User: The target is a DUF4177 domain-containing protein from Rhodobacterales.

Target sequence: MKQIMQIAALAALIAASSGHAAAECYADYKAKQDSPLRLHYGVMQVSACSPGQANAEVSARLQAAGWTLLNVISVFGPEGLQERKADAGPYYLRF

Starting antibody Fv, each chain numbered sequentially: VH: QVQLQESGPGLVKPSETLSLTCTVSGFSVSNQLWHWVRQAPGKGLEWLGVIYAGGTTFYNTPFTSRLTISVDTSKNQFSLKLSSVTAADTAVYYCAREGRNTIAHWGQGTLVTVSS VL: EIVLTQSPDFQSVTPKEKVTITCRASQSVESYLHWYQQKPDQSPKLLIKHATELVSGIPSRFSGSGSGTDFTLTINSLEAEDAATYYCQQDISAPVTFGQGTKLEIK

Predicted structure:
Amino acid sequence: MKQIMQIAALAALIAASSGHAAAECYADYKAKQDSPLRLHYGVMQVSACSPGQANAEVSARLQAAGWTLLNVISVFGPEGLQERKADAGPYYLRF
Amino acid sequence: QVQLQESGPGLVKPSETLSLTCTVSGFSVSNQLWHWVRQAPGKGLEWLGVIYAGGTTFYNTPFTSRLTISVDTSKNQFSLKLSSVTAADTAVYYCAREGRNTIAHWGQGTLVTVSS
Amino acid sequence: EIVLTQSPDFQSVTPKEKVTITCRASQSVESYLHWYQQKPDQSPKLLIKHATELVSGIPSRFSGSGSGTDFTLTINSLEAEDAATYYCQQDISAPVTFGQGTKLEIK
Repeated sequence: MKQIMQIAALAALIAASSGHAAAECYADYKAKQDSPLRLHYGVMQVSACSPGQANAEVSARLQAAGWTLLNVISVFGPEGLQERKADAGPYYLRF
Repeated sequence: QVQLQESGPGLVKPSETLSLTCTVSGFSVSNQLWHWVRQAPGKGLEWLGVIYAGGTTFYNTPFTSRLTISVDTSKNQFSLKLSSVTAADTAVYYCAREGRNTIAHWGQGTLVTVSS
Repeated sequence: EIVLTQSPDFQSVTPKEKVTITCRASQSVESYLHWYQQKPDQSPKLLIKHATELVSGIPSRFSGSGSGTDFTLTINSLEAEDAATYYCQQDISAPVTFGQGTKLEIK
């Protein structure tokens, strides 16, 4: 009885820990403004790790900042941040 | 690996339409950023325009009335049409792909001569 | 339209020497300035992106500096294979524009 309850509690703790550790996804993208035409490349943290779901989230957040999404280029984990930082410049994790 | 190859007639008569195709291999043309750039003999590089994902285009100001850039997804190609050409349109024409934030992959270029 | 003016138009240089090429923009392009090398009968090749970032596979003798309107490409110890025409290019806004080019020859 005591040992079974301890095993169940440990399993619940491991499951909770695993869920929190895995949740960081990022997207890089290209966006525009009109009149005058301006373009930027940026990096944004996203809640969904699939390109299709990320597209809608990136588009909505850019639109709220006055930008139109042209395309999401890729979705990646934290390991992809450093190599993209210089390319994104002022638009690195800005929105 | 991405490869770009320009193709089309090397000789075009004045007042006619210059038509070029860029064939893309190793990558899909869909939802990508594709540029045309030209270079007159002995001269510098001149940007013509770009087509963005979804078919949106931006053309350099002198070409807005004469230039069309389009994508054919079934052939994995994008193309350039330049109408009403003159000798001033003689150039090497390059197709190119934009990387993350720069034009990084270029075709070999094709010379088009406008002459009677 | 943003005009990019390079200097010099032409330079003849001895191997192993330092070469400096400048690019001046008619208005600020921030860091949205890129450098290309073009050898005869070849396509342009990207060397430096965003003013200062050396492209992977480009020799470390190449470097870029500047921001705003004034930019410099430096070749720290010239090699014979560096004989080419060099172009700066901006893309902060359309239309995309290039400098007129700097032709580099080896003495």

Expert: Every structure and effect described here comes from a computed prediction of the interface, not from measurement.

User: The first design combines heavy L33I and light S93H. Heavy L33 rests against target K30, and light S93 grazes target L37. Is the pair bad news for binding?

Expert: No, it's very good news in the prediction, and this design becomes the parent. Heavy I33 touches target K30, N71 and I73, while light H93 meets target P36 and R38 and hydrogen-bonds to the L37 backbone. Broader packing may explain the gain, though this comparison cannot separate the swaps.

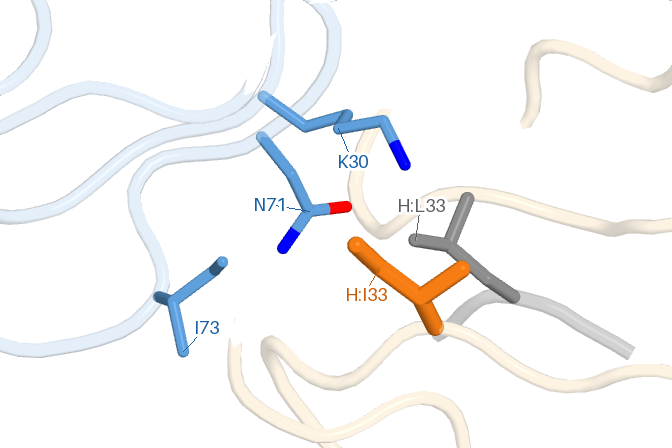
Heavy L33I beside target K30, N71 and I73, with the old side chain gray, the new one orange and target residues blue. In every panel, a dashed line is a polar contact in that particular model; only those that persist from model to model count as bonds in the text.

User: Heavy N31 and light I92 hydrogen-bond through their backbones to target N71 and L39, respectively, and the isoleucine also contacts target R38. How would heavy N31G with light I92F change the interaction?

Expert: It would weaken it, according to the model, so the parent stays. Both backbone bonds survive, but target R38 loses that contact and its salt bridge to light E30, which may account for the decline.

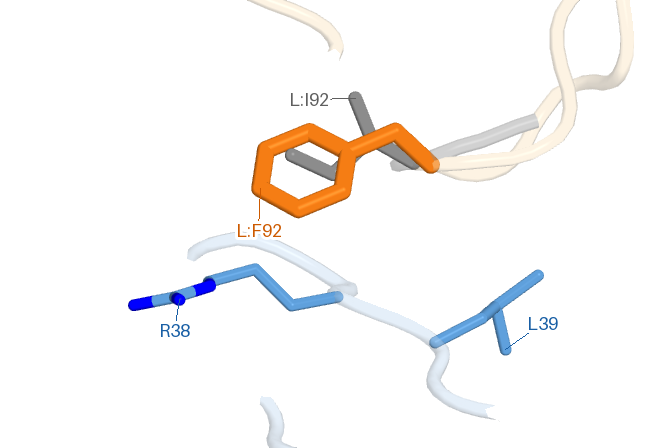
Light I92F with target R38 and L39.

User: Heavy Q32 skims target N71 and I73, while heavy I33 sits against both and target K30. Would a design with heavy Q32D and I33M bind less well than the parent?

Expert: Yes, it is predicted to bind far less well and is dropped. Heavy D32 remains peripheral, heavy M33 finds no stable contact, and the heavy A53 backbone loses its bond to target N71. A compact, branched side chain probably fits better than methionine, though the added charge could also matter.

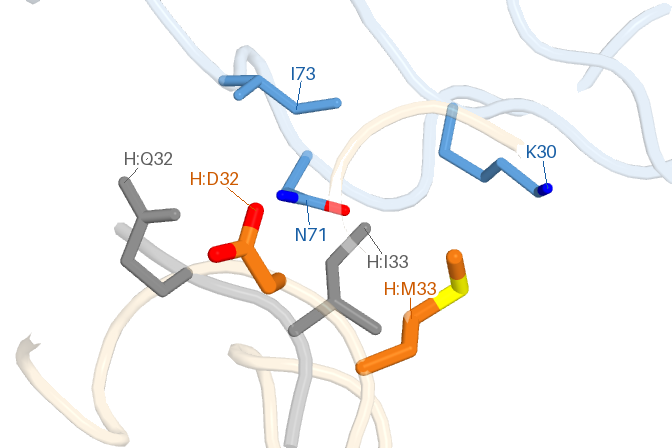
Heavy I33M and Q32D with target K30, N71 and I73.

User: Heavy G99 has no lasting target contact, whereas light H93 engages target P36, L37 and R38. Does heavy G99R with light H93D hurt binding?

Expert: No, predicted binding is essentially unchanged, and the parent is kept. Heavy R99 finds no partner, and light D93 only brushes target L37, R38 and L39. The histidine's contacts seem to be worth little.

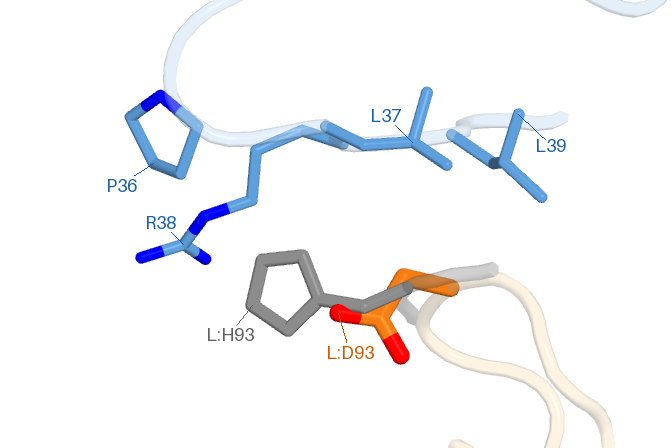
Light H93D with target P36, L37, R38 and L39.

User: Is light H93S alone, replacing that histidine beside target P36, L37 and R38, bad news for binding?

Expert: No, it's good news: predicted binding improves, making this the parent. Serine keeps the bond to the target L37 backbone but packs less, so the contacts don't explain the gain. Only heavy L33I now differs from the start, so that swap accounts for the large improvement over it.

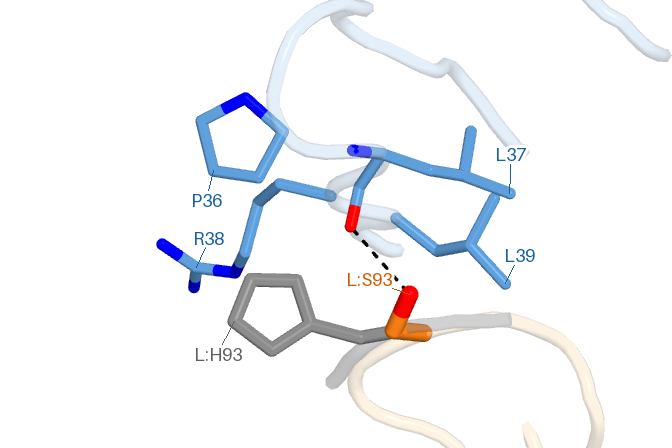
Light H93S with target P36, L37, R38 and L39.

User: Heavy R100 lies against target Y41, E83, R84 and D87, forming a salt bridge with E83 and a hydrogen bond to its backbone. How would heavy R100E change the interaction?

Expert: It would weaken the modelled interaction, so arginine stays. Glutamate keeps only the contact with target D87, another acid. Lost bonds and charge repulsion are the likely causes.

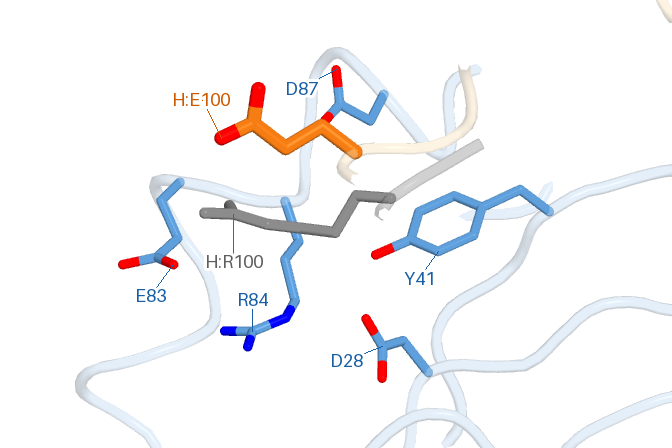
Heavy R100E with target Y41, E83, R84 and D87.

User: Target K30 forms a salt bridge with heavy E98 and a hydrogen bond with heavy N101, which also touches target Y41. Would a design with heavy E98W and N101I bind less well than the parent?

Expert: Yes, far less well in the prediction, and it is set aside. The antibody shifts, with heavy W98 against target L39 and heavy I101 against target D87. The tryptophan's backbone bonds to target K30, probably a poor substitute for two polar side chains.

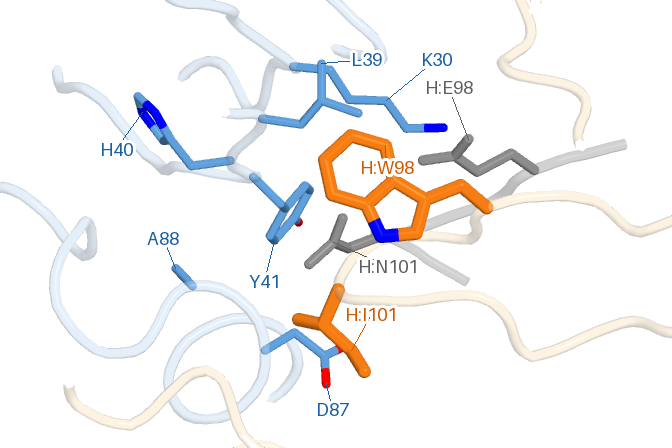
Heavy N101I and E98W with target K30, L39, Y41 and D87.

User: Heavy E98 pairs with target K30, and light D91 just reaches target L39. Does heavy E98K with light D91Y hurt binding?

Expert: Yes, it hurts predicted binding severely, and neither swap is kept. The model cannot place this antibody reliably, so its contacts are unknown. Repulsion between the new lysine and target K30 is plausible, but the bulky tyrosine may contribute.

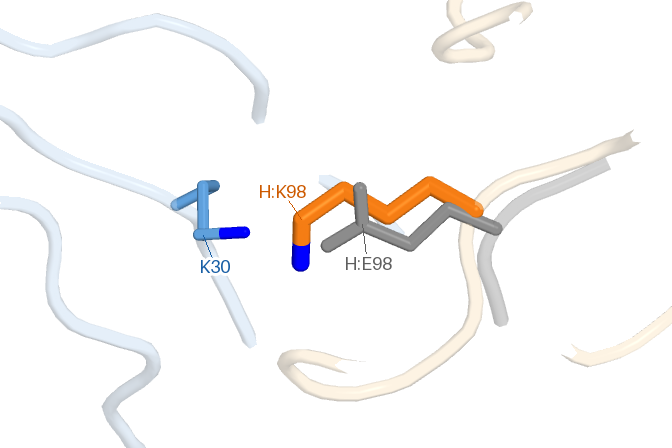
Heavy E98K near target K30, with the variant superimposed on the parent's pose.

User: Heavy Q32 lightly touches target N71 and I73, and heavy T56 leans on target L70. Are heavy Q32W and T56V together bad news for binding?

Expert: Yes, they're bad news for computed binding, so the parent stands. Heavy W32 rests on target I73 and heavy V56 still meets target L70. However, heavy Y52 loses contact with target N71 and heavy N101 loses its bond to target K30, which may outweigh the added packing.

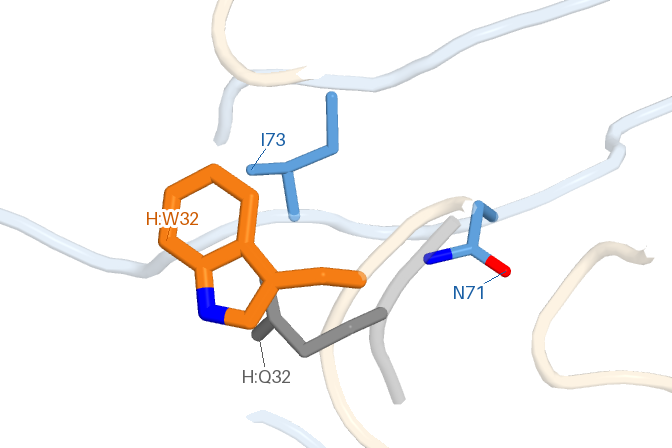
Heavy Q32W with target N71 and I73.

User: Heavy G99 lacks a stable target contact, and light D91 grazes target L39. How would heavy G99Y with light D91N change the interaction?

Expert: It is expected to strengthen it, and this design becomes the parent. Heavy Y99 makes no lasting contact and light N91 only skims target K30 and L39, so the effect may be indirect. Light Y32 gains a hydrogen bond to the target Y41 backbone. Target R38 gains one to light Q27, while losing its contacts with light E30 and I92. Neither swap can be credited alone.

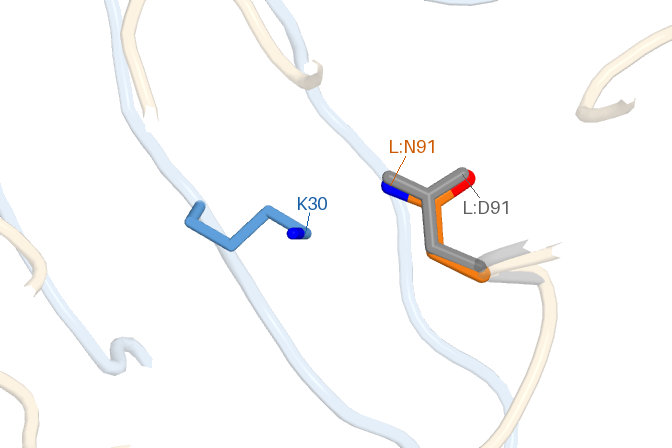
Light D91N with target K30.

User: Light E53 sits near target D87, and both are negative. Would the light E53T design bind less well than the parent?

Expert: No, about as well by prediction, and the parent remains. Light T53 brushes target A86, while target D87 gains a salt bridge with heavy R100 and a backbone bond to light H50. The neighboring acids apparently cost little.

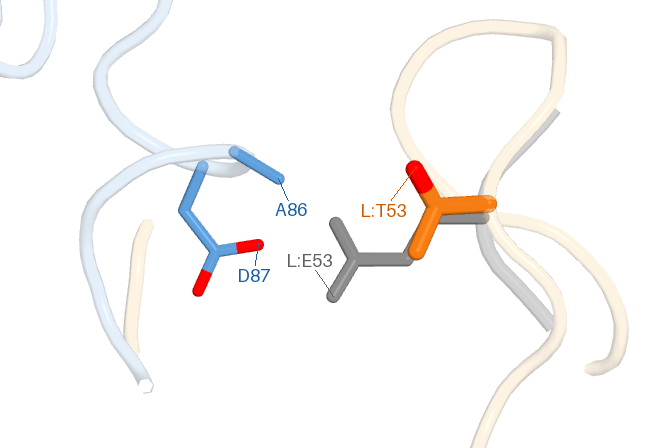
Light E53T with target A86 and D87.

User: Heavy Y52 spans target K30, L70 and N71, and light E53 is still near target D87. Does heavy Y52S with light E53K hurt binding?

Expert: Yes, modelled binding suffers greatly, and the pair is discarded. Heavy S52 scarcely reaches target L70 and N71, and heavy I33 loses target N71 and I73. Light K53 only grazes target A86. The missing aromatic ring is the likelier cause, although it is not isolated here.

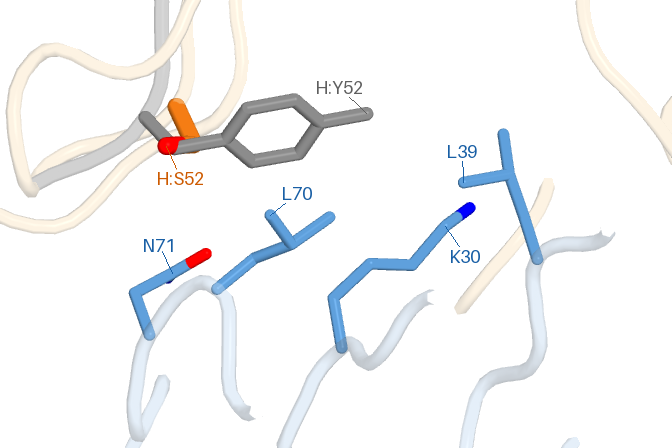
Heavy Y52S with target K30, L70 and N71.

User: Is heavy Y52E alone, replacing the ring against target K30, L70 and N71, bad news for binding?

Expert: Yes, it's bad news in the prediction, so tyrosine stays. Glutamate forms a salt bridge with target K30 and still touches L70, but heavy I33 loses target K30 and N71, and heavy N31 loses its backbone bond to target N71. An extra charge pair seemingly cannot replace the ring's packing.

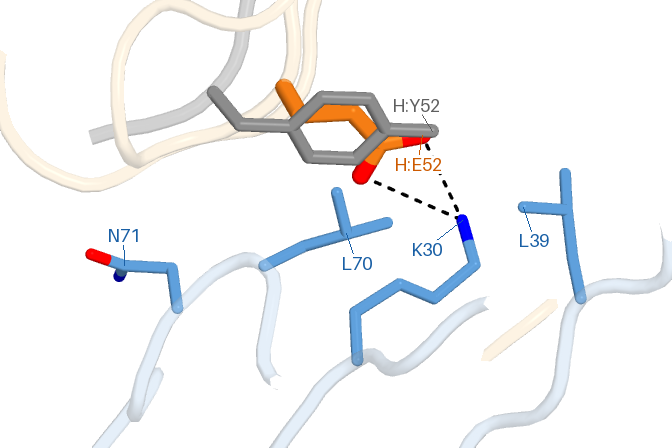
Heavy Y52E with target K30, L70 and N71.

User: Heavy E98 and N101 both hold target K30, and the asparagine also contacts target Y41. How would heavy E98G with N101P change the interaction?

Expert: It would sharply weaken the predicted interaction, so the parent is retained. Heavy G98 has no steady partner, and heavy P101 lies against target D87. Removing both polar partners of target K30 is again a likely cause, though glycine and proline could also reshape the loop.

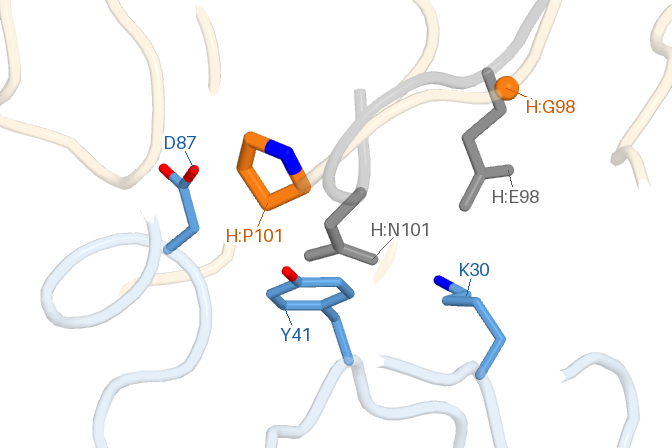
Heavy N101P and E98G with target K30, Y41 and D87.

User: Heavy G54 hardly contacts target L70, while heavy R100 covers target Y41, E83, R84 and D87. Would a design with heavy G54N and R100H bind less well than the parent?

Expert: No, it is expected to bind about as well, and the parent stays. Heavy H100 gives up the salt bridge to target E83 but hydrogen-bonds to R84 and D87. Heavy N54 bonds to the target backbone at L69 and L70. These gains may offset the loss.

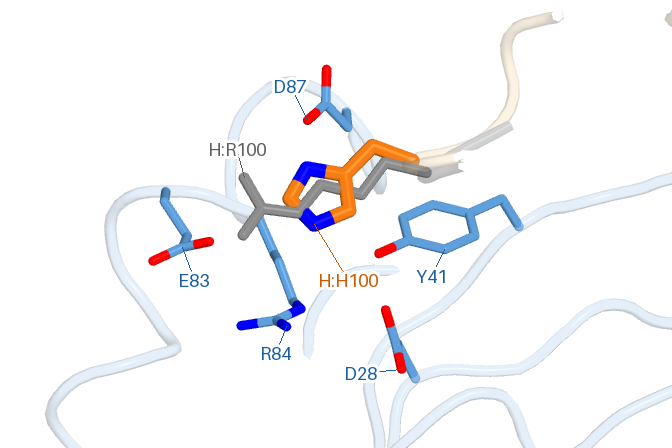
Heavy R100H with target Y41, E83, R84 and D87.

User: Light E53 neighbors target D87, and light S93 bonds to the target L37 backbone. Does light E53T with S93D hurt binding?

Expert: No, computed binding is essentially unchanged, and neither swap carries forward. Light T53 skims target A86, light D93 loses the backbone bond, and heavy R100 gains a salt bridge to target D87. Since light E53T alone is neutral, the serine's bond looks dispensable here.

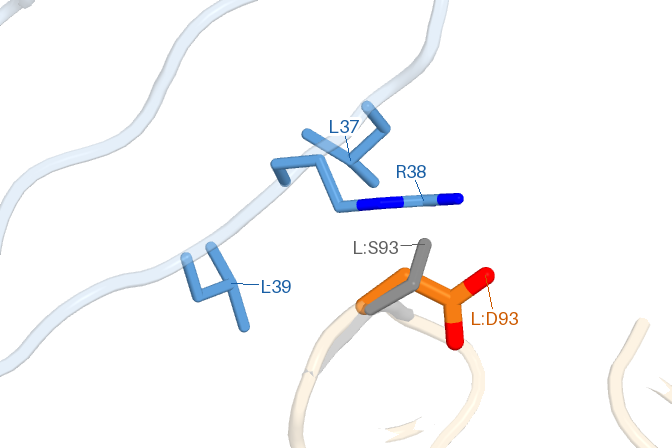
Light S93D with target L37, R38 and L39.

User: Light V96 has no persistent target contact. Is light V96F, together with light E53T beside target D87, bad news for binding?

Expert: No, the prediction is neither good nor bad, so the parent holds. Light F96 reaches target L39 and light T53 brushes target A86, while light Q27 loses its bond to target R38. The changes may cancel or simply matter little.

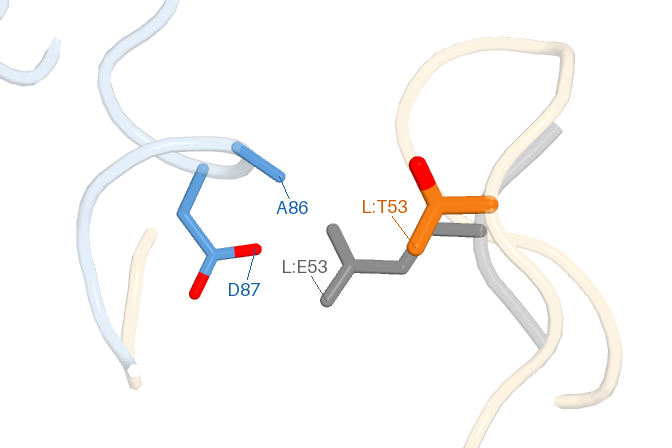
Light E53T with target A86 and D87.

User: Which design is best overall, and what does this target want from a binder?

Expert: The best carries heavy L33I, heavy G99Y and light D91N. It is predicted to bind far better than the start, with a confidently modelled interface.

Its sequence: VH: QVQLQESGPGLVKPSETLSLTCTVSGFSVSNQIWHWVRQAPGKGLEWLGVIYAGGTTFYNTPFTSRLTISVDTSKNQFSLKLSSVTAADTAVYYCAREYRNTIAHWGQGTLVTVSS VL: EIVLTQSPDFQSVTPKEKVTITCRASQSVESYLHWYQQKPDQSPKLLIKHATELVSGIPSRFSGSGSGTDFTLTINSLEAEDAATYYCQQNISAPVTFGQGTKLEIK

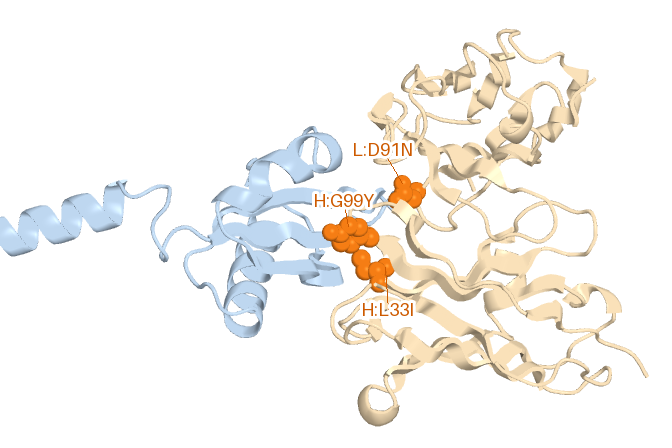
The final complex, with the target pale blue, the binder pale orange and side chains that differ from the start as orange spheres.

The predictions favor close packing on the target's strand residues K30, L70, N71 and I73, supplied by a branched isoleucine at heavy 33 and an aromatic tyrosine at heavy 52. They also favor polar partners for target K30, an acid at heavy 98 and an amide at heavy 101, although these positions change only in paired swaps. Against the target helix bearing E83 and D87, heavy 100 suits arginine, with histidine tolerated alongside heavy G54N.

Heavy Y99 and light N91 are favored as a pair, despite little direct contact. Light 53, 93 and 96 tolerate some variation, though serine beats histidine at light 93. The predictions argue against removing the ring at heavy 52, placing an acid at heavy 100, or stripping target K30 of its polar partners.